Binding a greasy helix and a polar patch on a sulfurtransferase

This site on an alphaproteobacterial sulfurtransferase poses two chemical problems at once. A largely nonpolar helix offers a surface to cover, while the neighbouring loops present arginines and backbone groups that need polar partners if they are shielded from water. An 87-residue, three-helix minibinder spans both. None of the binders described here has been made or assayed, and all structures and binding effects are predictions.

The target sequence is: MNDPSAVSGAFGMPKFIARSVIAFLCLMLHVSASQAEPTIIDAPTAHQMQQEGSVTLIDIRRPSEWRDTGIAKGARTITMHDPEGQTGFLTAIIAGVDGDKTAPIALICASGVRSTWASAFLTQNGFTQVMNVKEGMLGRGSLRGWMKQNLPLDPAPAEN

The starting binder is: SMSEKMKEKTAELDELMKELASRVKNTPKDKLLQVKQAVSMEVADKTEDIEQLIDDATTDEEFEKILQLLIQIFKDVFKKWDEILAQ

Structure prediction before any mutation:
Amino acid sequence: MNDPSAVSGAFGMPKFIARSVIAFLCLMLHVSASQAEPTIIDAPTAHQMQQEGSVTLIDIRRPSEWRDTGIAKGARTITMHDPEGQTGFLTAIIAGVDGDKTAPIALICASGVRSTWASAFLTQNGFTQVMNVKEGMLGRGSLRGWMKQNLPLDPAPAEN
Amino acid sequence: SMSEKMKEKTAELDELMKELASRVKNTPKDKLLQVKQAVSMEVADKTEDIEQLIDDATTDEEFEKILQLLIQIFKDVFKKWDEILAQ
């Protein structure tokens, strides 16, 4: 007997439409620079590199998101959502690598949209080794993400 | 199959997408760069929130809300665009 959910497809068209609108927004409003695209790495690779000390793993989500889920083990927490906007975020990332824009960094957010933007933004601002953990903490579509792959977590940092 | 409200919002989004394409084509490069810089962070944030809602949505009402949130992104972007063009 056929699986009714497999045959239905009732919400396939609305999901396709909504994702297509998002893709269009991102294409038209995010600069598709002629620069090389940032390297995409999966969550298990980011975890291995963090353990080896070959990357600084940075969780760029909001503090409330860190509290909700914890953070990727060994990640630093530098929110993209700085009160000073893009300038504040850039300043915080530079400080997080002690001013060394050649430091290898890997960015992770919830499901890859923010980290994709941030990867391009930091690359445009002189960072030379930016990696994007595109599947994020939570995943998206067929991408499972850090948490569904049971990769280890640290607690959210204490608030000051 | 989509509800009538979803079809209405899809049609509105189609017009907003056409308007966006027209603005990108017709906005001088220096102003277009300012617009992209002013909105790109918020667009990335809001669209990521919507991606999660899409993954979880199972009802017409949830999809109608998703489409409305997308409409609001366009309206907010165009408002900022107009402010920059007026400078």

Each design is compared with the parent sequence, the best found up to that point. Replaced residues always belong to the binder, and the residues they contact belong to the target.

The first design combines L20→I in helix 1, where leucine rests on target F24 and M28, with E51→P in helix 2, where glutamate forms a salt bridge with R19 and touches I22 and R140. The predicted outcome is a loss of affinity. I20 keeps its contacts and adds L29, whereas P51 loses the salt bridge. Proline may also strain the helix, although this pair cannot assign the blame.

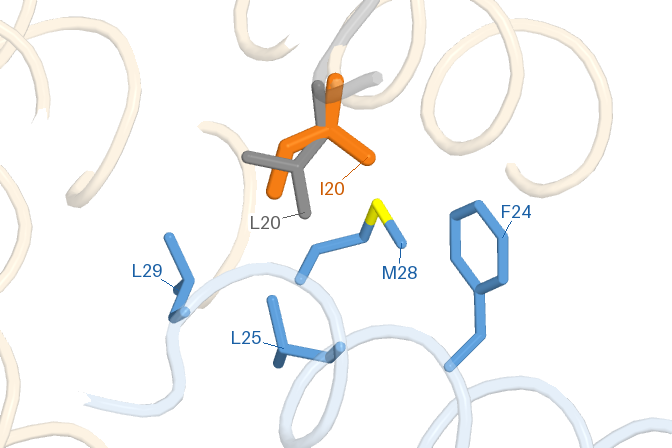
L20→I beside target F24, L25, M28 and L29, with the old side chain gray, the new one orange and target residues blue. Dashes in these pictures mark polar contacts in a single prediction; the description keeps to bonds found in a majority of the models.

Two changes are next made to helix 2: M41→Q, where methionine lies against target M80, G85, Q86 and W117, and D45→W, where aspartate pairs with R62 and touches H81. The modelled result is a decline in binding. Q41 hydrogen-bonds to the M80 backbone but leaves G85, and W45 spreads over R62, M80, H81 and R114. These contacts may not repay the loss of a nonpolar side chain and a charge.

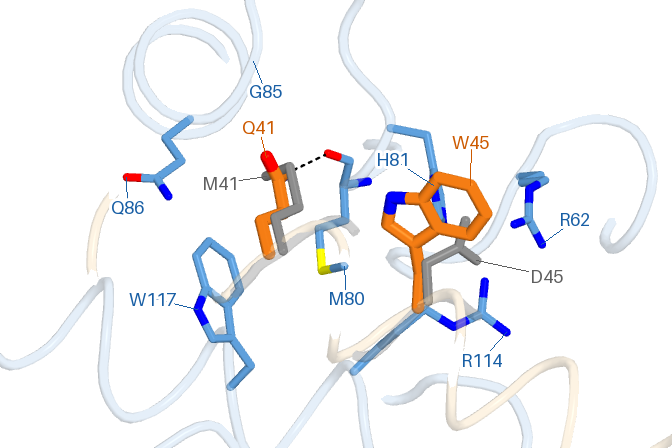
M41→Q and D45→W among target R62, M80, H81, R114 and W117.

A21→E alters a helix 1 residue that only grazes target F24 and M28, while I50→Y alters a helix 2 residue seated on I22. Together they are predicted to hurt binding. E21 reaches M28, but Y50 nearly loses I22, suggesting that the ring fits poorly there.

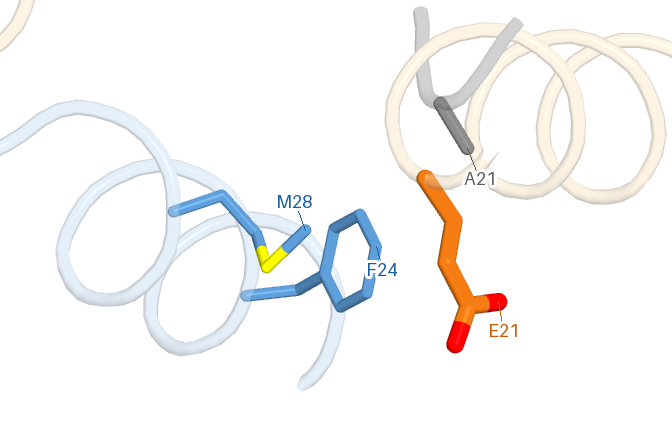
A21→E near target F24 and M28.

A21→E is then made alone, at the same marginal contact with target F24 and M28. The computed stability of the complex is about unchanged. Glutamate again lies on M28, probably with its charge in solvent. This points to I50→Y as the liability in the previous pair, and the parent sequence is retained.

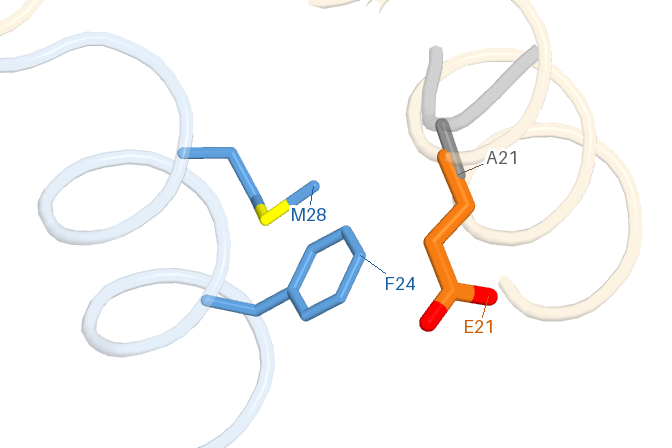
A21→E on its own, with target F24 and M28.

Consider L13→V in helix 1 and L70→M in helix 3, where both leucines touch target V21 and L70 also meets A18 and I22. The pair tends to leave predicted binding alone and is not adopted. Both new residues keep those partners, so modest changes of nonpolar shape appear tolerable.

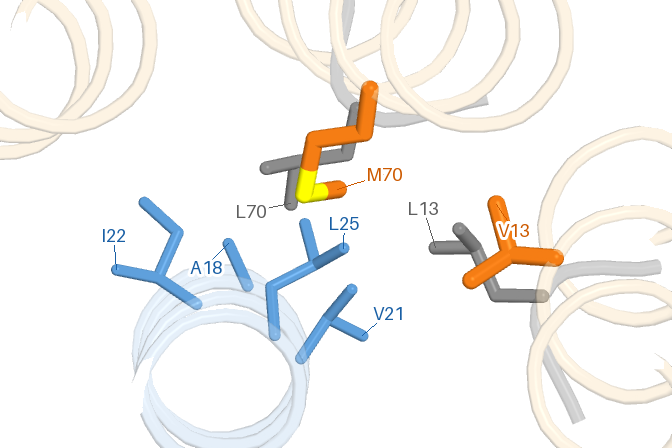
L70→M and L13→V against target A18, V21, I22 and L25.

With E51→P alone, at the glutamate that pairs with target R19 and touches I22 and R140, the modelled association seems to deteriorate. Proline keeps the two packing contacts but cannot form the salt bridge or donate a helical hydrogen bond. Either defect could matter, and this replacement may suffice to explain the first design.

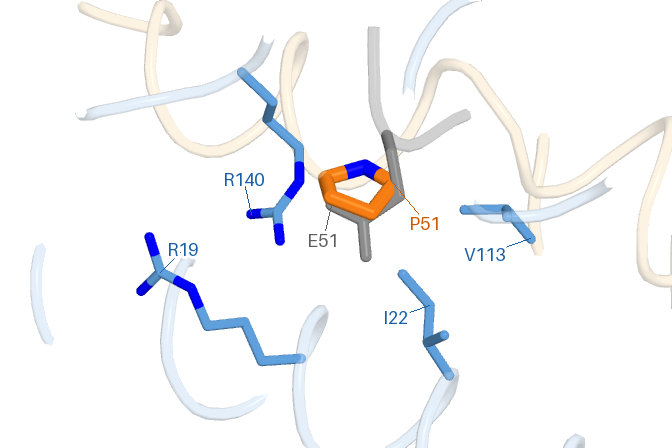
E51→P beside target R19, I22, V113 and R140.

The next design joins E48→N to E51→R. In helix 2, E48 hydrogen-bonds to the target backbone from S111 to R114 and forms a salt bridge with R114, while E51 pairs with R19. The prediction is a large loss of affinity. The binder shifts its pose, leaving N48 just brushing Q35 and R51 touching only I22. Removing two acids and adding a positive charge probably conflicts with this arginine-rich surface.

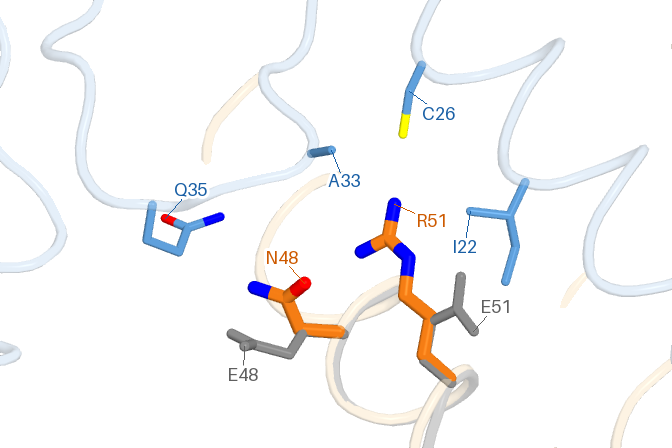
E48→N and E51→R with target I22, C26, A33 and Q35, the old binder overlaid on the new pose.

A change is made at the binder's amino terminus, S1→D, where serine makes only glancing contact with target A10. The computed effect on binding is a decline. D1 has no persistent partner, and the contacts do not explain the result.

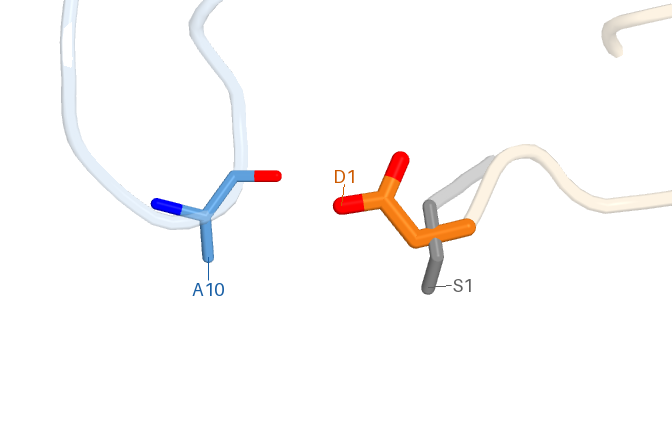
S1→D near target A10.

D45→E lengthens the acid that pairs with target R62 and touches H81, while F63→L replaces a helix 3 ring lying on F11, P14 and K15. The combination is predicted to help binding and becomes the parent sequence. E45 gives up the R62 salt bridge and lies against M80 and R114, L63 keeps all three partners, and binder A57 gains a backbone hydrogen bond to target K15. The longer acid may fit better, but neither replacement can be credited alone.

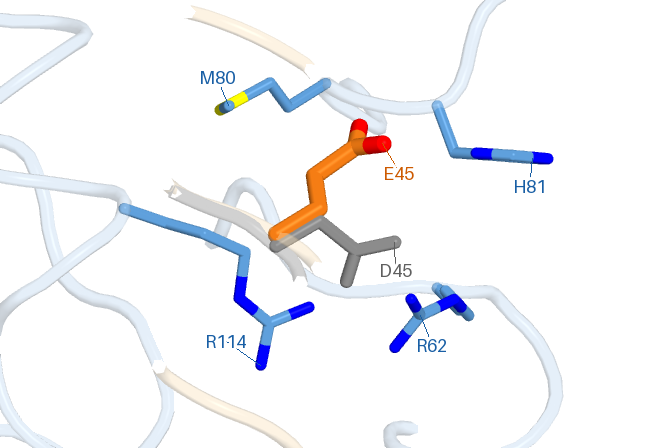
D45→E among target R62, M80, H81 and R114.

M41→R is paired with V77→Y, replacing the methionine against target M80, G85, Q86 and W117 and a helix 3 valine on L29. The modelled complex is strongly destabilized. R41 hydrogen-bonds to the M80 backbone, as glutamine did, and Y77 stays on L29, but binder L70 and I73 lose target I22 and L25 respectively. A partly buried charge, or a ring that displaces helix 3, could be responsible.

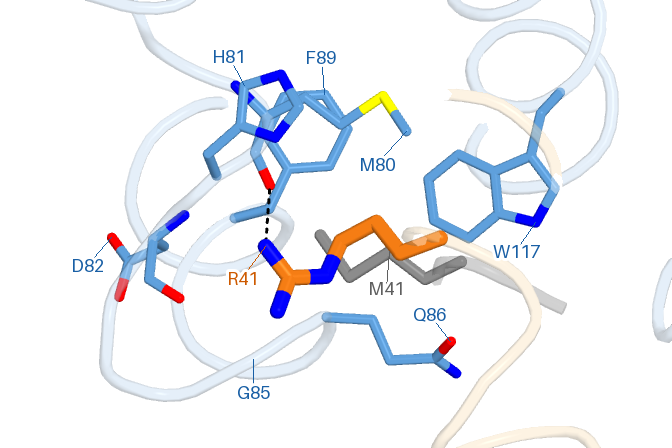
M41→R beside target M80, G85, Q86 and W117.

Consider next A44→F and I54→N in helix 2, where alanine faces target W117 and isoleucine covers K15, A18 and R19. The pair tends to worsen predicted binding severely. F44 adds V31 and V113, while N54 hydrogen-bonds to the K15 backbone but loses A18 and R19. Crowding at one position and lost nonpolar cover at the other are both plausible causes.

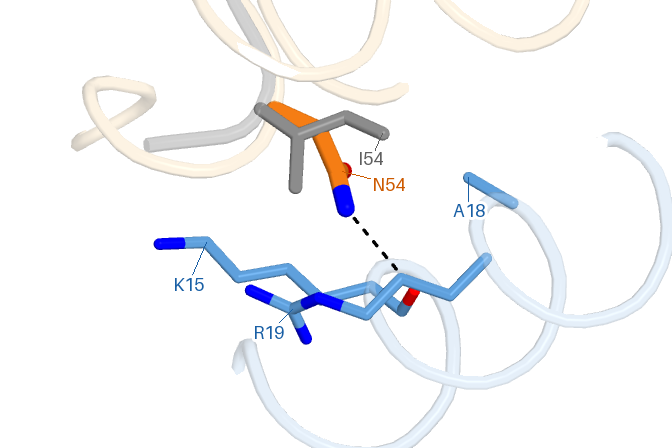
I54→N with target K15, A18 and R19, the old binder overlaid on the new pose.

With L70→N, at the leucine resting on target A18, V21 and I22, the computed association seems to deteriorate sharply. Asparagine hydrogen-bonds to the A18 backbone but packs only against V21. Since methionine was tolerated, the likely requirement is nonpolar bulk, which a short amide cannot supply.

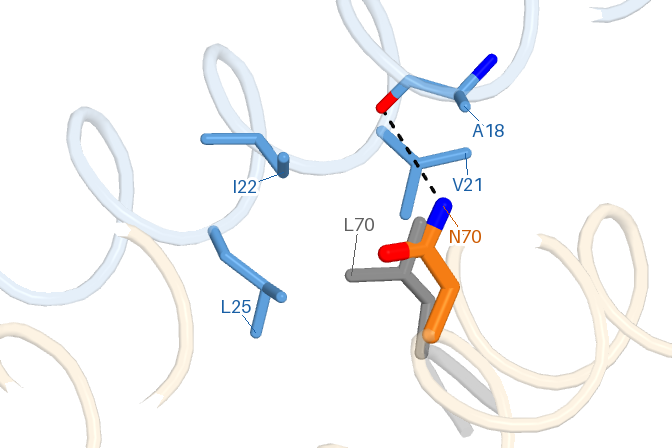
L70→N facing target A18, V21, I22 and L25.

For V24→W, at a helix 1 valine touching target M28, the predicted outcome is essentially no change in affinity. Tryptophan keeps M28 and adds a hydrogen bond to its backbone, while binder K36 loses one to target H30. The gain and loss may offset each other, and the parent sequence stands.

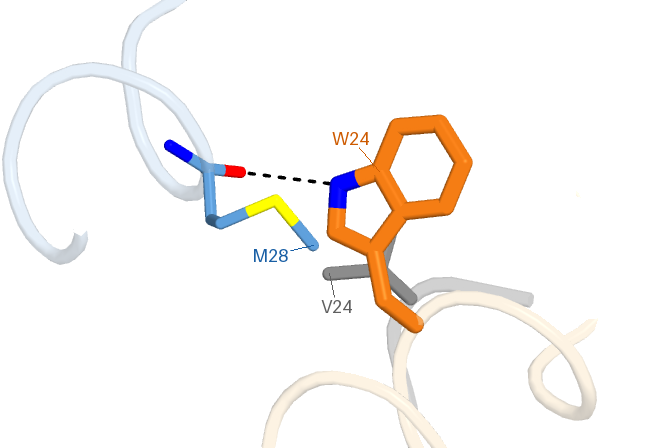
V24→W beside target M28.

Another change, I50→L, is made at the isoleucine seated on target I22. The expected result is a decline in binding. Leucine still touches I22, but binder L13 and I73 lose target V21 and L25 as other contacts form. Together with the tyrosine design, this suggests that isoleucine's particular shape matters.

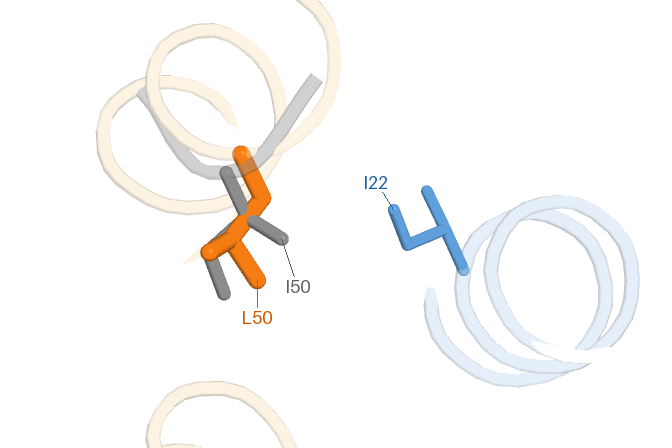
I50→L against target I22.

E48→D shortens the acid that binds the target backbone from S111 to R114 and pairs with R114. The change is predicted to help binding and is carried into the parent sequence. Aspartate keeps the salt bridge and the backbone hydrogen bonds to S111, V113 and R114, though it loses that to G112. Binder E51 and D55 now touch target R140, so the shorter side chain may let helix 2 settle closer while preserving the charge.

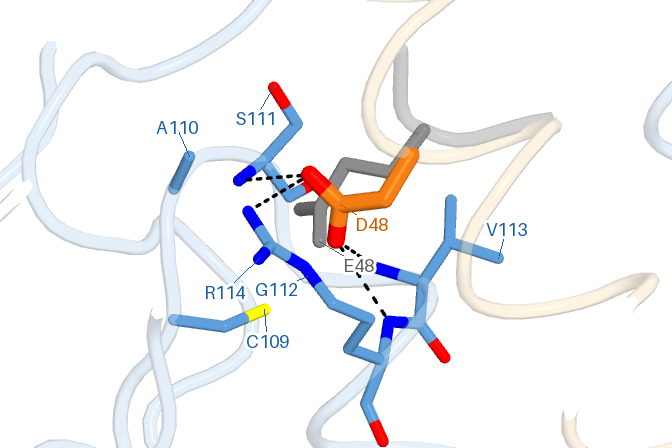
E48→D at the target segment from C109 to R114.

L63→N replaces the leucine lying on target F11, P14 and K15. The modelled complex is left about as stable as before, and leucine is kept. Asparagine retains only P14, which suggests that this patch contributes little and hints that D45→E drove the earlier paired gain.

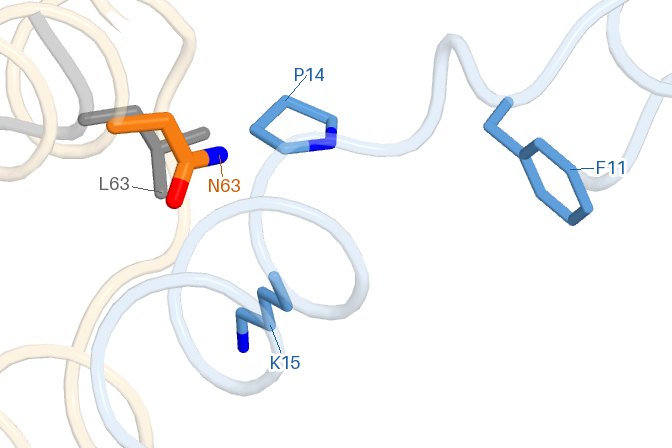
L63→N near target F11, P14 and K15.

Consider D49→T with E51→Y in helix 2. In the parent sequence, D49 pairs with target R62 while lying near the like-charged E65, and E51 pairs with R19 and touches I22 and R140. The design tends to worsen predicted binding greatly. T49 has no lasting contact, and Y51 spreads across R19, I22, S111, V113 and R140. The broader packing apparently cannot make up for two lost salt bridges.

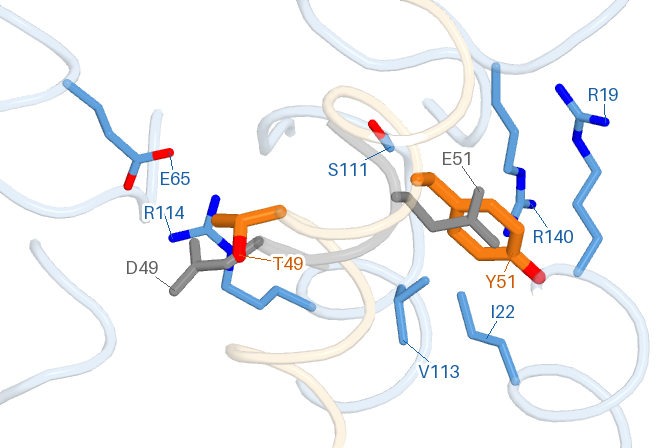
E51→Y and D49→T among target R19, I22, E65, S111, V113 and R140.

With S40→T, at a helix 2 serine hydrogen-bonded to target W117, and E51→D, at the glutamate spanning R19, I22 and R140, the predicted association seems to deteriorate markedly. T40 keeps its hydrogen bond and adds L29. D51 pairs with both R19 and R140 but leaves I22, and binder D48 loses its bond to the target V113 backbone. Glutamate's length may matter as well as its charge, although threonine could also be responsible.

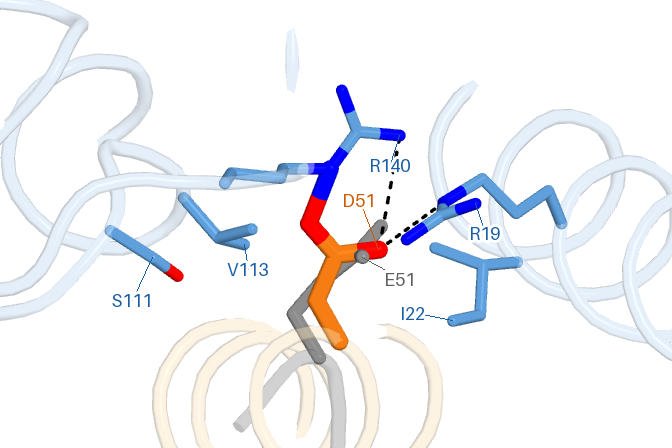
E51→D beside target R19, I22, S111, V113 and R140.

The best design overall carries D45→E, E48→D and F63→L. It is predicted to bind far better than the starting binder, with a confidently modelled interface.

Its sequence is: SMSEKMKEKTAELDELMKELASRVKNTPKDKLLQVKQAVSMEVAEKTDDIEQLIDDATTDEELEKILQLLIQIFKDVFKKWDEILAQ

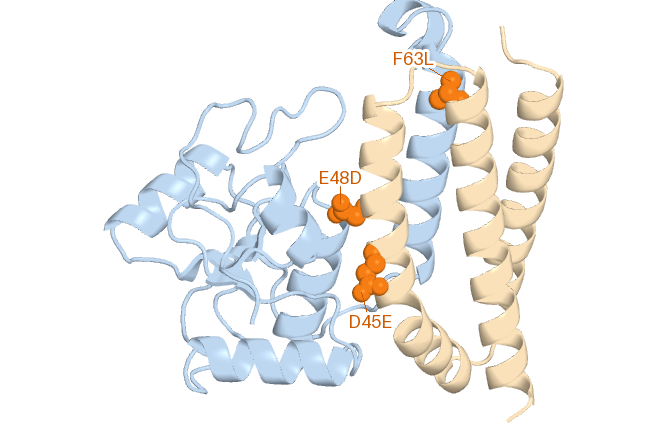
The final complex, with the target pale blue, the binder pale orange and the side chains that differ from the start as orange spheres.

On the polar side of this target, the predictions favor a row of acids along binder helix 2, each of a suitable length. Aspartate at 48 engages the target's S111 to R114 backbone and the R114 charge, and glutamate at 51 spans R19 and I22. Glutamate at 45 and aspartate at 49 complete the row, although the evidence for them comes from paired replacements.

On the nonpolar side, the predictions favor isoleucine at binder position 50 and leucine or methionine at 70, covering target A18, V21 and I22. Paired designs also support keeping binder S40, M41 and A44 against target W117, with I54 and V77 on the greasy helix. Binder positions 21, 24 and 63 appear permissive. The predictions argue against proline at 51, removing acids near the arginines, aspartate at the amino terminus, and trading central nonpolar packing for a hydrogen bond.